Q: The target is a HEPN domain-containing protein from Pseudomonadota.

Target sequence: MSGIPFTNRELRRAWRELSAIAAPSNGVARKNPHRLLLFYAVECGLKAVWLKRQSRDLFDCDDIDDKGHNLRQLLKDLRVGASLSLPENLQLQPVIRNGNDQPRNGGVSILHQAWRYGGECASPTDQDCEDQLQRVLNWIQGELK

Starting minibinder: SSASAARLAEMERAFEEAMEYLQRKDPDLSPEEREELWDSFYEQFMSAVKSGGDVEDLLRRFIQ

Structure prediction before any mutation:
Amino acid sequence: MSGIPFTNRELRRAWRELSAIAAPSNGVARKNPHRLLLFYAVECGLKAVWLKRQSRDLFDCDDIDDKGHNLRQLLKDLRVGASLSLPENLQLQPVIRNGNDQPRNGGVSILHQAWRYGGECASPTDQDCEDQLQRVLNWIQGELK
Amino acid sequence: SSASAARLAEMERAFEEAMEYLQRKDPDLSPEEREELWDSFYEQFMSAVKSGGDVEDLLRRFIQ
């Protein structure tokens, strides 16, 4: 389903504000709400970088259809390089029911679901994913100045 | 350009409380219902963030 188009100005505002509230405070490690906010800050920031490189003011319906909420696709299209890539496969801690492990796997899209519901990433870990998103966010800051 | 500390605290609190509310509803909701509730909250939260709208009012409506 299509999302709402947002302007460069709106995406930059969201990126700045979400980055601020997602930041760890006074050495306190992030919890899942802040990790999820970090995820969304990265998404808004990447869309803003995309618009800047295209010299455009609106992330329109065609952009939404092509890139949606797919952070891996955005990073690929921005050619950020392997050091900033997001994992292709995520494995959550299995759920044990009736003595059997129930594996849970998927792409980056399961990350925000896991953090939303209190799931735990096993490989890469929650911390690994958070660190990678933070590195992307730092790169975004350099790109948007 | 920068949001006030009070605004940032309101945004952070609203987001955290919405997530906690959704987690408390675990026994009462199917996974599909949970996704629908979150998608609705998230879209409105992001719209409010982008427009400077009232996130506390949004939270109140969400946890009604």

All structures and outcomes here are model predictions, and none is an experimental measurement.

The first mutant combines p.Glu16Ile in the binder's first helix with p.Val49Arg in its second. What happens?

A: Glu16 packs against the target's Pro33 and hydrogen-bonds to its His34, while Val49 lies against its Ala14 and Glu17. Computed binding goes up sharply, and this mutant becomes the baseline. Ile16 keeps only the Pro33 contact, and Arg49 forms a salt bridge with Glu17, though it also nears the like-charged Arg13. Either the nonpolar packing or the charge pair could be responsible.

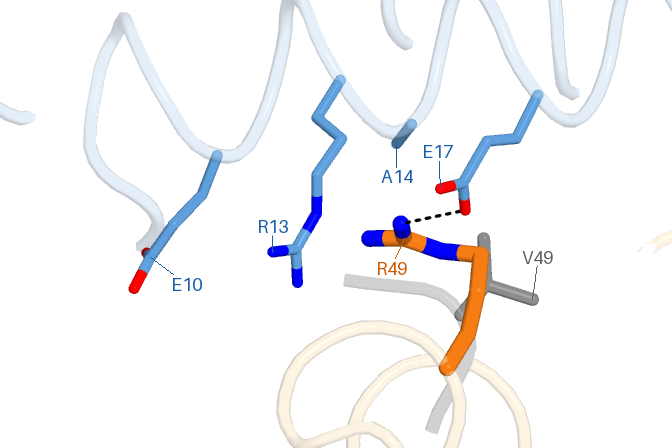
Close-up of p.Val49Arg with target Glu10, Arg13, Ala14 and Glu17; the old side chain is gray, the new one orange and the target's residues blue. Each close-up shows one of several predicted models, with close polar atoms joined by dashes; the text follows the consensus of the predictions, so the two can differ.

Q: What about p.Gln23Arg, p.Lys50Met and p.Ser51Tyr together?

A: In helix 1, Gln23 hydrogen-bonds to the backbone of target Arg116 and rests on Tyr117. In helix 2, Lys50 packs on target Phe6 and forms a salt bridge with Glu10, while Ser51 grazes Arg13. The combination is computed to be unfavorable and is dropped. Tyr51 hydrogen-bonds to Glu10, but Arg23 makes only glancing contacts and Met50 loses Phe6 and the salt bridge. No single cause stands out.

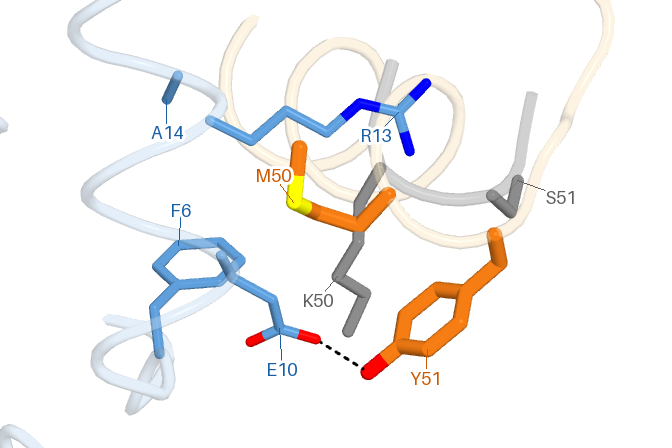
p.Lys50Met and p.Ser51Tyr with target Phe6, Glu10, Arg13 and Ala14.

Q: How does p.Leu8Lys with p.Arg49Gln fare?

A: Leu8, in helix 1, packs against the target's Glu17 and Ile21, and Arg49 also reaches Glu17. Computed binding goes down steeply, so the baseline stays. Gln49 still hydrogen-bonds to Glu17, while Lys8 lies against target Ala20 and Ile21. A charge on that nonpolar patch is a plausible cost, though it is not isolated.

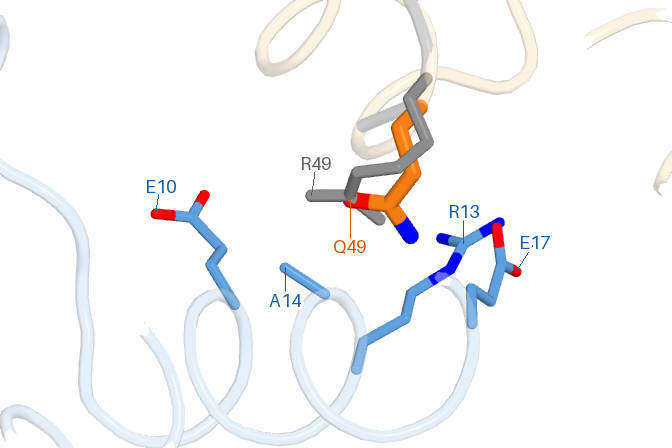
p.Arg49Gln with target Glu10, Arg13, Ala14 and Glu17.

Q: And p.Phe15Met, p.Gln23Leu and p.Lys50Phe?

A: Phe15, in helix 1, sits against the target's Leu36, Leu37 and Tyr40. Gln23 bonds to its Arg116 backbone, and Lys50 pairs with its Glu10. This set is computed to be strongly unfavorable and is discarded. Met15 misses Leu36, Leu23 cannot make the hydrogen bond, and Phe50 keeps only the packing on Phe6 and Glu10. A flexible methionine may fill the hydrophobic site less well than a ring.

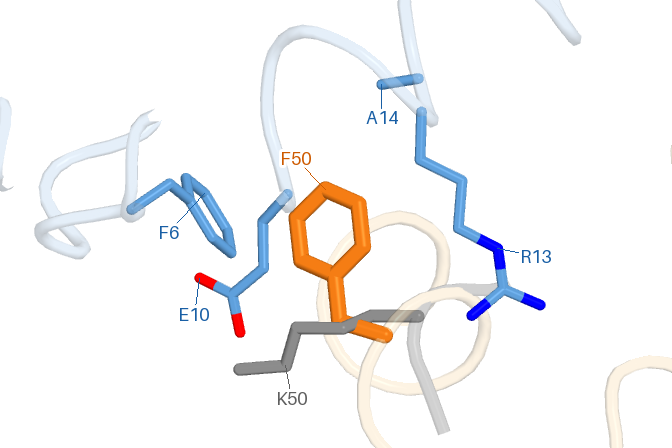
p.Lys50Phe with target Phe6, Glu10, Arg13 and Ala14.

Q: What does the reversion p.Arg49Val do alone?

A: It removes the salt bridge to target Glu17, along with the charge near Arg13. Computed binding is essentially unchanged, and the baseline keeps Arg49. Val49 simply touches target Ala14. This mutant differs from the starting design only by p.Glu16Ile, so that mutation appears to account for the first gain.

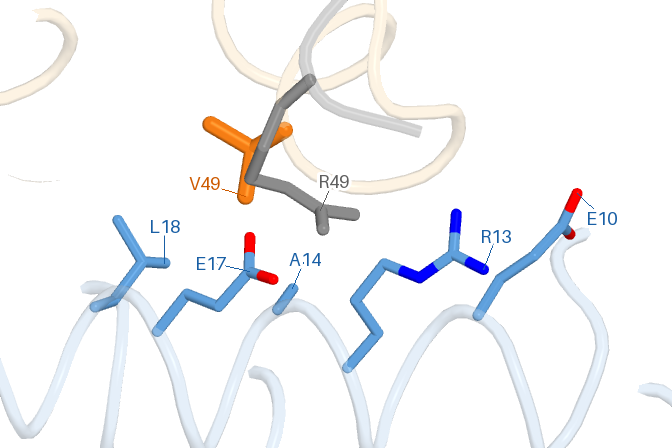
p.Arg49Val with target Arg13, Ala14, Glu17 and Leu18.

Q: What comes of p.Met11Asn, p.Gln23Leu and p.Tyr42Phe?

A: Met11, in helix 1, packs against target Glu17 and Ile21, and Gln23 bonds to the Arg116 backbone. Tyr42, in helix 2, touches target Met1 and Tyr40. Computed binding goes down a long way, and the baseline holds. The mutant has no reliable placement on the target, so its contacts cannot be read. A short polar side chain beside Ile21 is one suspect.

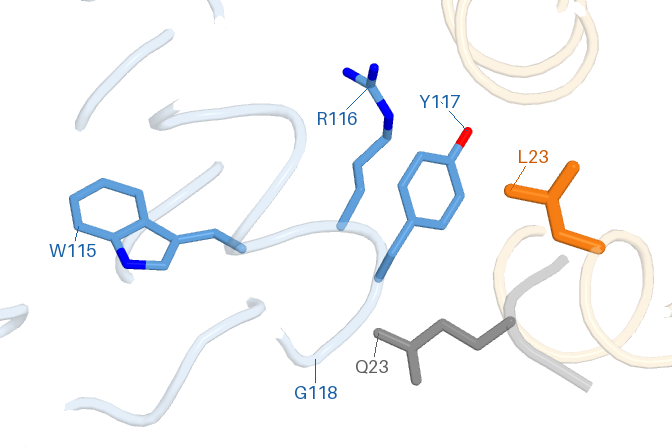
p.Gln23Leu, laid onto the earlier design's pose, with target Trp115, Arg116 and Tyr117.

Q: Suppose p.Phe15Met is paired with p.Arg34Ile?

A: Phe15 occupies the target's Leu36, Leu37 and Tyr40 patch, and Arg34, in helix 2, leans on its Tyr117. The pair is computed to be very unfavorable and is not kept. The binding mode becomes uncertain. Both mutants carrying Met15 fare badly, which suggests the ring matters, although each has other mutations too.

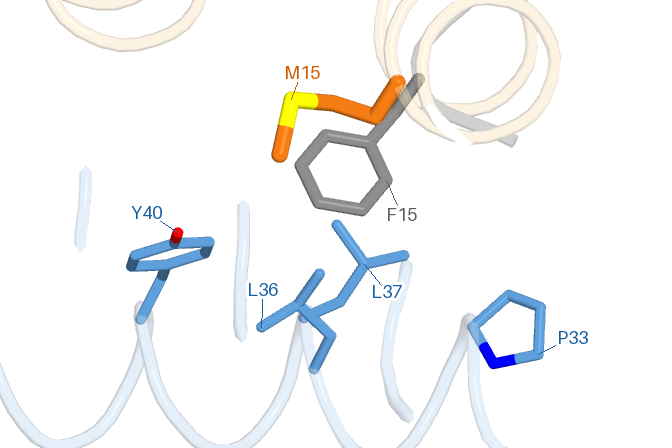
p.Phe15Met with target Pro33, Leu36, Leu37 and Tyr40.

Q: What about p.Glu35Gln, p.Tyr42Leu and p.Phe45Leu, all in helix 2?

A: Glu35 forms a salt bridge with target Arg116 and a hydrogen bond with Gln113. Tyr42 touches the target's Met1 and Tyr40, and Phe45 only brushes its Leu18. Down goes computed binding, by a wide margin, leaving the baseline in place. No dependable complex emerges. The lost charge may matter, and Phe45 might support the binder's own fold.

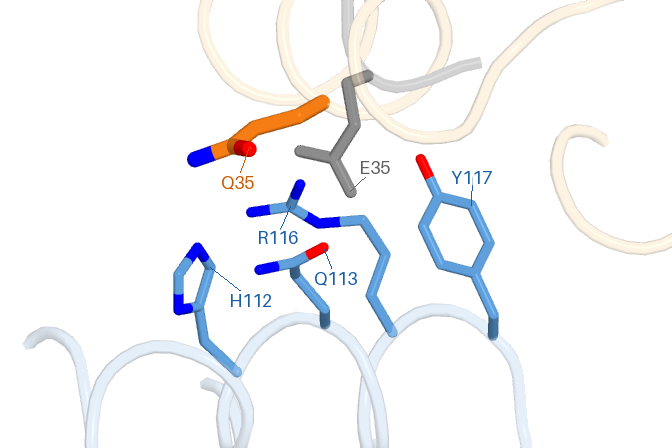
p.Glu35Gln with target His112, Gln113, Arg116 and Tyr117.

Q: How do p.Leu22Ile and p.Asp39Asn compare with the baseline?

A: Leu22, in helix 1, packs against target Tyr117, and Asp39, in helix 2, hardly reaches target Met1. They are computed to be unfavorable, so neither is kept. Ile22 touches both Arg116 and Tyr117, Asn39 has no consistent partner, and the binder's Met46 loses target Leu18. These small shifts do not clearly explain the decline.

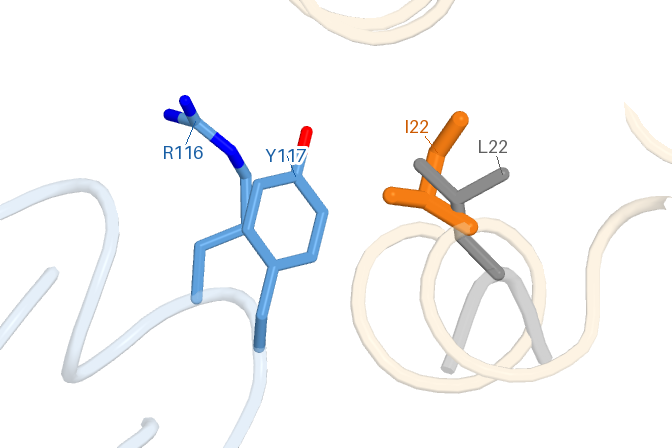
p.Leu22Ile with target Arg116 and Tyr117.

Q: And p.Gln23Glu with p.Trp38Gln?

A: Gln23 bonds to the target's Arg116 backbone. Trp38, in helix 2, packs against its Leu36 and Arg116 and hydrogen-bonds to its Tyr40. Computed binding goes down heavily, and the mutant is set aside. Its position on the target is unresolved. Glutamine probably cannot replace tryptophan's broad surface, and glutamate has no donor for a backbone carbonyl.

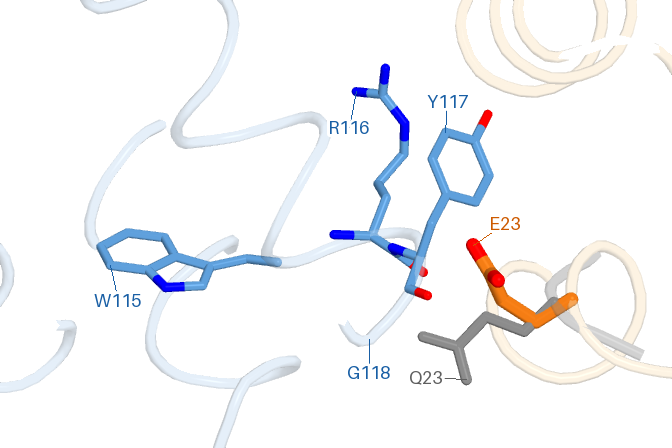
p.Gln23Glu, laid onto the earlier design's pose, with target Trp115, Arg116 and Tyr117.

Q: What is the effect of p.Glu12Asp, p.Arg34Pro and p.Phe45Tyr?

A: Glu12, in helix 1, touches target Ile21 and hydrogen-bonds to target His34. The binder's Arg34 rests on target Tyr117, and its Phe45 skims target Leu18. The trio is computed to be highly unfavorable, and the baseline stands. With no trustworthy pose, the cause is open: aspartate may fall short of His34, or proline may disturb helix 2.

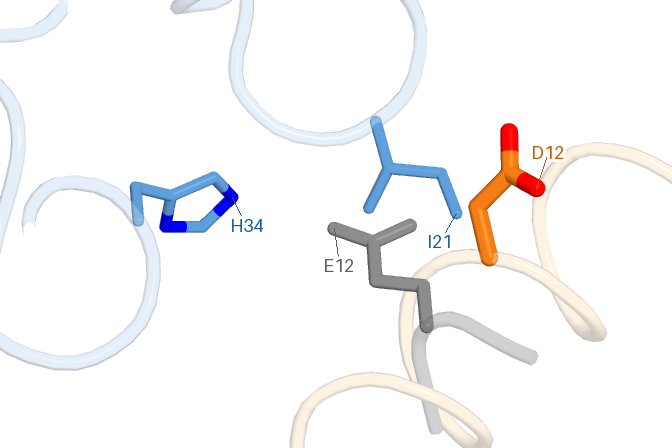
p.Glu12Asp with target Ile21 and His34.

Q: What does p.Ser51Tyr do by itself?

A: Ser51 makes only a faint contact with target Arg13. Computed binding goes down, so serine stays. Tyr51 finds no steady partner, and the neighboring Lys50 loses a backbone hydrogen bond involving Arg13. In this setting the ring seems to add bulk without a useful contact.

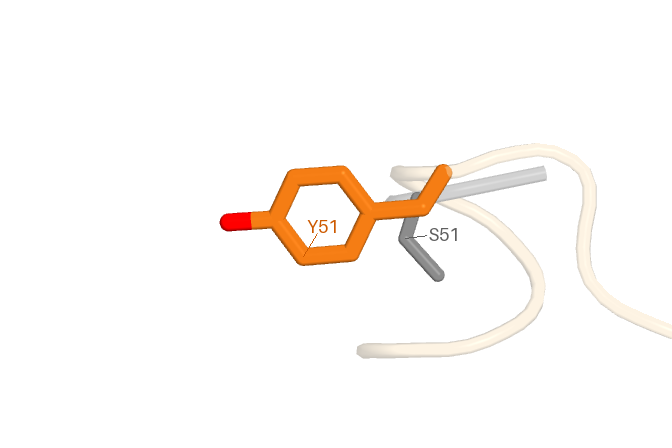
p.Ser51Tyr, with no target residue close enough to be drawn.

Q: And p.Glu35Lys alone?

A: Glu35 pairs with the target's Arg116 and hydrogen-bonds to its Gln113. The swap is computed to be severely unfavorable and is dropped. The binder no longer settles into a convincing pose, probably because an attraction to Arg116 has turned into repulsion.

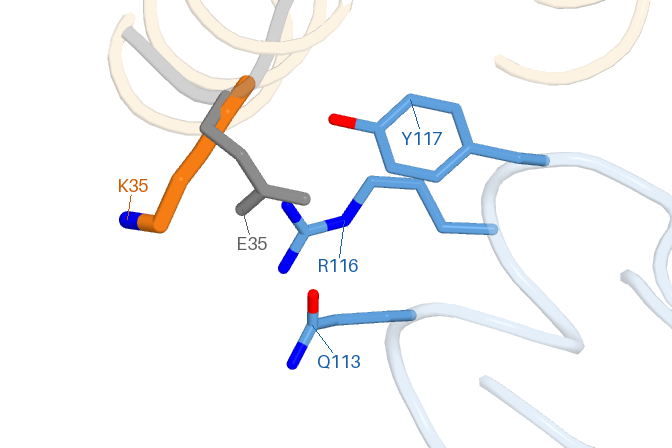
p.Glu35Lys with target Gln113, Arg116 and Tyr117.

Q: What about p.Ile16Val?

A: Ile16 packs against target Pro33. Computed binding holds about level, and the baseline retains isoleucine. Val16 makes the same contact, so a smaller branched nonpolar side chain appears sufficient. The binder's Glu35 also loses target Gln113, at no evident cost.

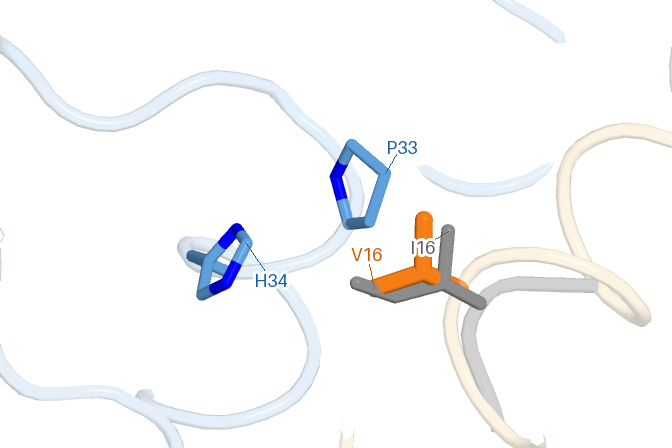
p.Ile16Val with target Pro33 and His34.

Q: How does a mutant with p.Tyr42Lys, p.Arg49Val and p.Lys50Met fare?

A: Tyr42 touches target Met1 and Tyr40, while Arg49 and Lys50 form salt bridges with target Glu17 and Glu10, respectively. Computed binding goes up, and all three mutations enter the baseline. Lys42 still packs on Tyr40, Val49 touches Ala14, and Met50 spreads across the target's Phe6, Glu10, Leu11 and Ala14. That wider nonpolar packing may outweigh the lost charge pairs, but Lys42 could contribute as well.

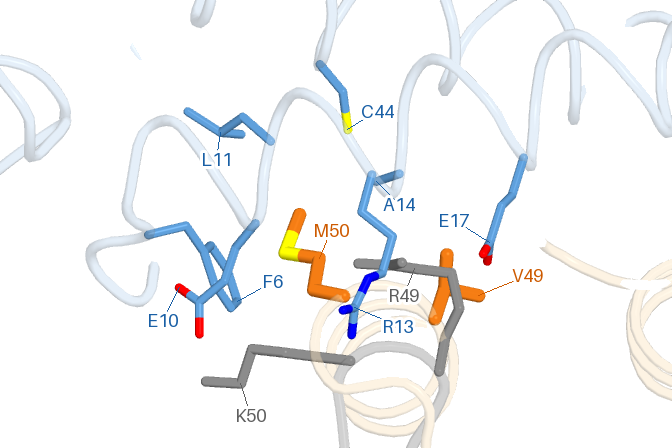
p.Lys50Met and p.Arg49Val with target Phe6, Glu10, Leu11, Ala14 and Glu17.

Q: What does p.Ser51Tyr do on this baseline?

A: Ser51 again barely reaches target Arg13. Here the mutation is computed to be favorable, and it joins the baseline. Tyr51 both packs against target Glu10 and hydrogen-bonds to it. Perhaps removing Lys50 frees Glu10 for the tyrosine. Yet Met50 and Tyr51 also appear in the unfavorable mutant with Arg23, so the other positions probably matter too.

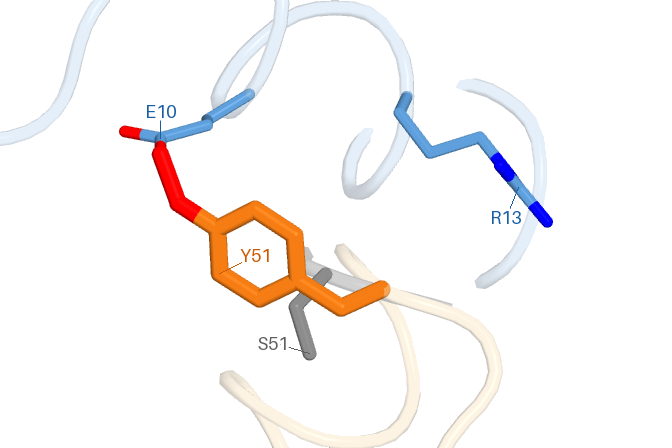
p.Ser51Tyr with target Glu10 and Arg13.

Q: What about p.Tyr21His, p.Gln23Arg and p.Glu36Ala?

A: The binder's Tyr21, in helix 1, and Glu36, in helix 2, have no lasting target contacts. Gln23 bonds to the target's Arg116 backbone and touches its Tyr117. Computed binding barely moves, and the baseline is unchanged. His21 and Ala36 stay clear of the target, and Arg23 only grazes it, so the Gln23 hydrogen bond seems dispensable here.

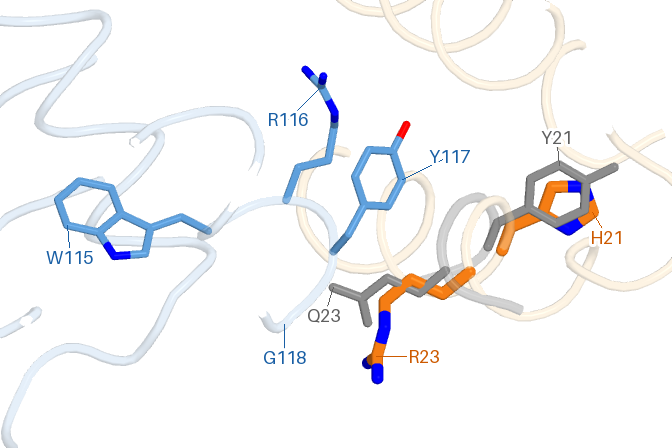
p.Gln23Arg and p.Tyr21His with target Trp115, Arg116 and Tyr117.

Q: And p.Ile16Leu, p.Glu43Val and p.Met50Glu?

A: Ile16 rests on target Pro33, Glu43 in helix 2 touches target Ile4, and Met50 covers target Phe6, Glu10 and Ala14. Computed binding goes down sharply, so none is kept. Leu16 and Val43 preserve their contacts, but Glu50 loses Phe6 and Ala14 and brings a negative charge close to Glu10. That mismatch is the likeliest cause, though it is not isolated.

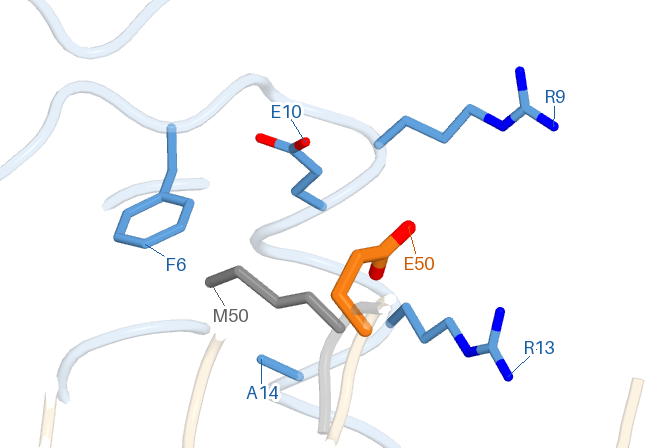
p.Met50Glu with target Phe6, Glu10, Arg13 and Ala14.

Q: Which design is best overall?

A: It is the baseline carrying p.Glu16Ile, p.Tyr42Lys, p.Lys50Met and p.Ser51Tyr, with position 49 back at valine. Its computed binding is far above that of the start, and its interface is predicted with confidence.

Final sequence: SSASAARLAEMERAFIEAMEYLQRKDPDLSPEEREELWDSFKEQFMSAVMYGGDVEDLLRRFIQ

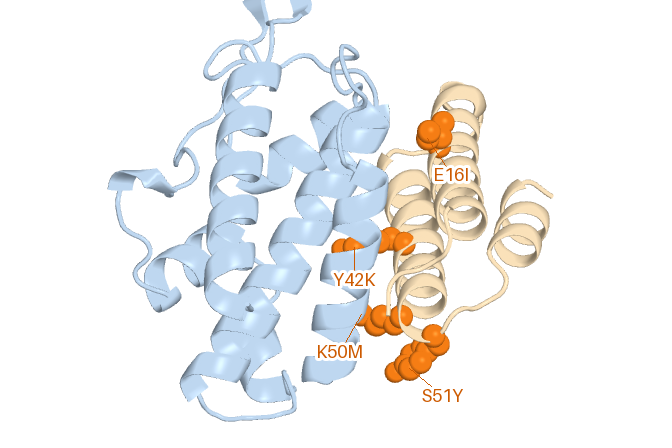
The whole final complex, with the target pale blue, the binder pale orange and side chains that differ from the start as orange spheres.

Q: What does this target want from a binder?

A: The predictions favor a largely nonpolar face across two helices. Best supported is a branched hydrophobic residue, isoleucine or valine, at binder position 16 against target Pro33. Nearby, the binder's Phe15, Met19 and Trp38 cover the target surface formed by Pro33, Leu36, Leu37, Tyr40 and Arg116. Binder Leu8 and Met11 meet target Ala20 and Ile21, and binder Glu12 hydrogen-bonds to target His34. Keeping these looks prudent, although the evidence comes from contacts and combined mutations.

Around target Phe6, Glu10 and Ala14, the predictions favor methionine at binder position 50 and a hydrogen-bonding tyrosine at 51, but the tyrosine helps only in the design that already has Lys42, Val49 and Met50. Position 49 accepts valine or arginine, so a salt bridge there is not needed.

The predictions argue most directly against lysine at binder position 35, near target Arg116. More tentatively, they disfavor an acid at 50 beside target Glu10, charged or polar residues at 8 and 11, and giving up the aromatic rings at 15 and 38.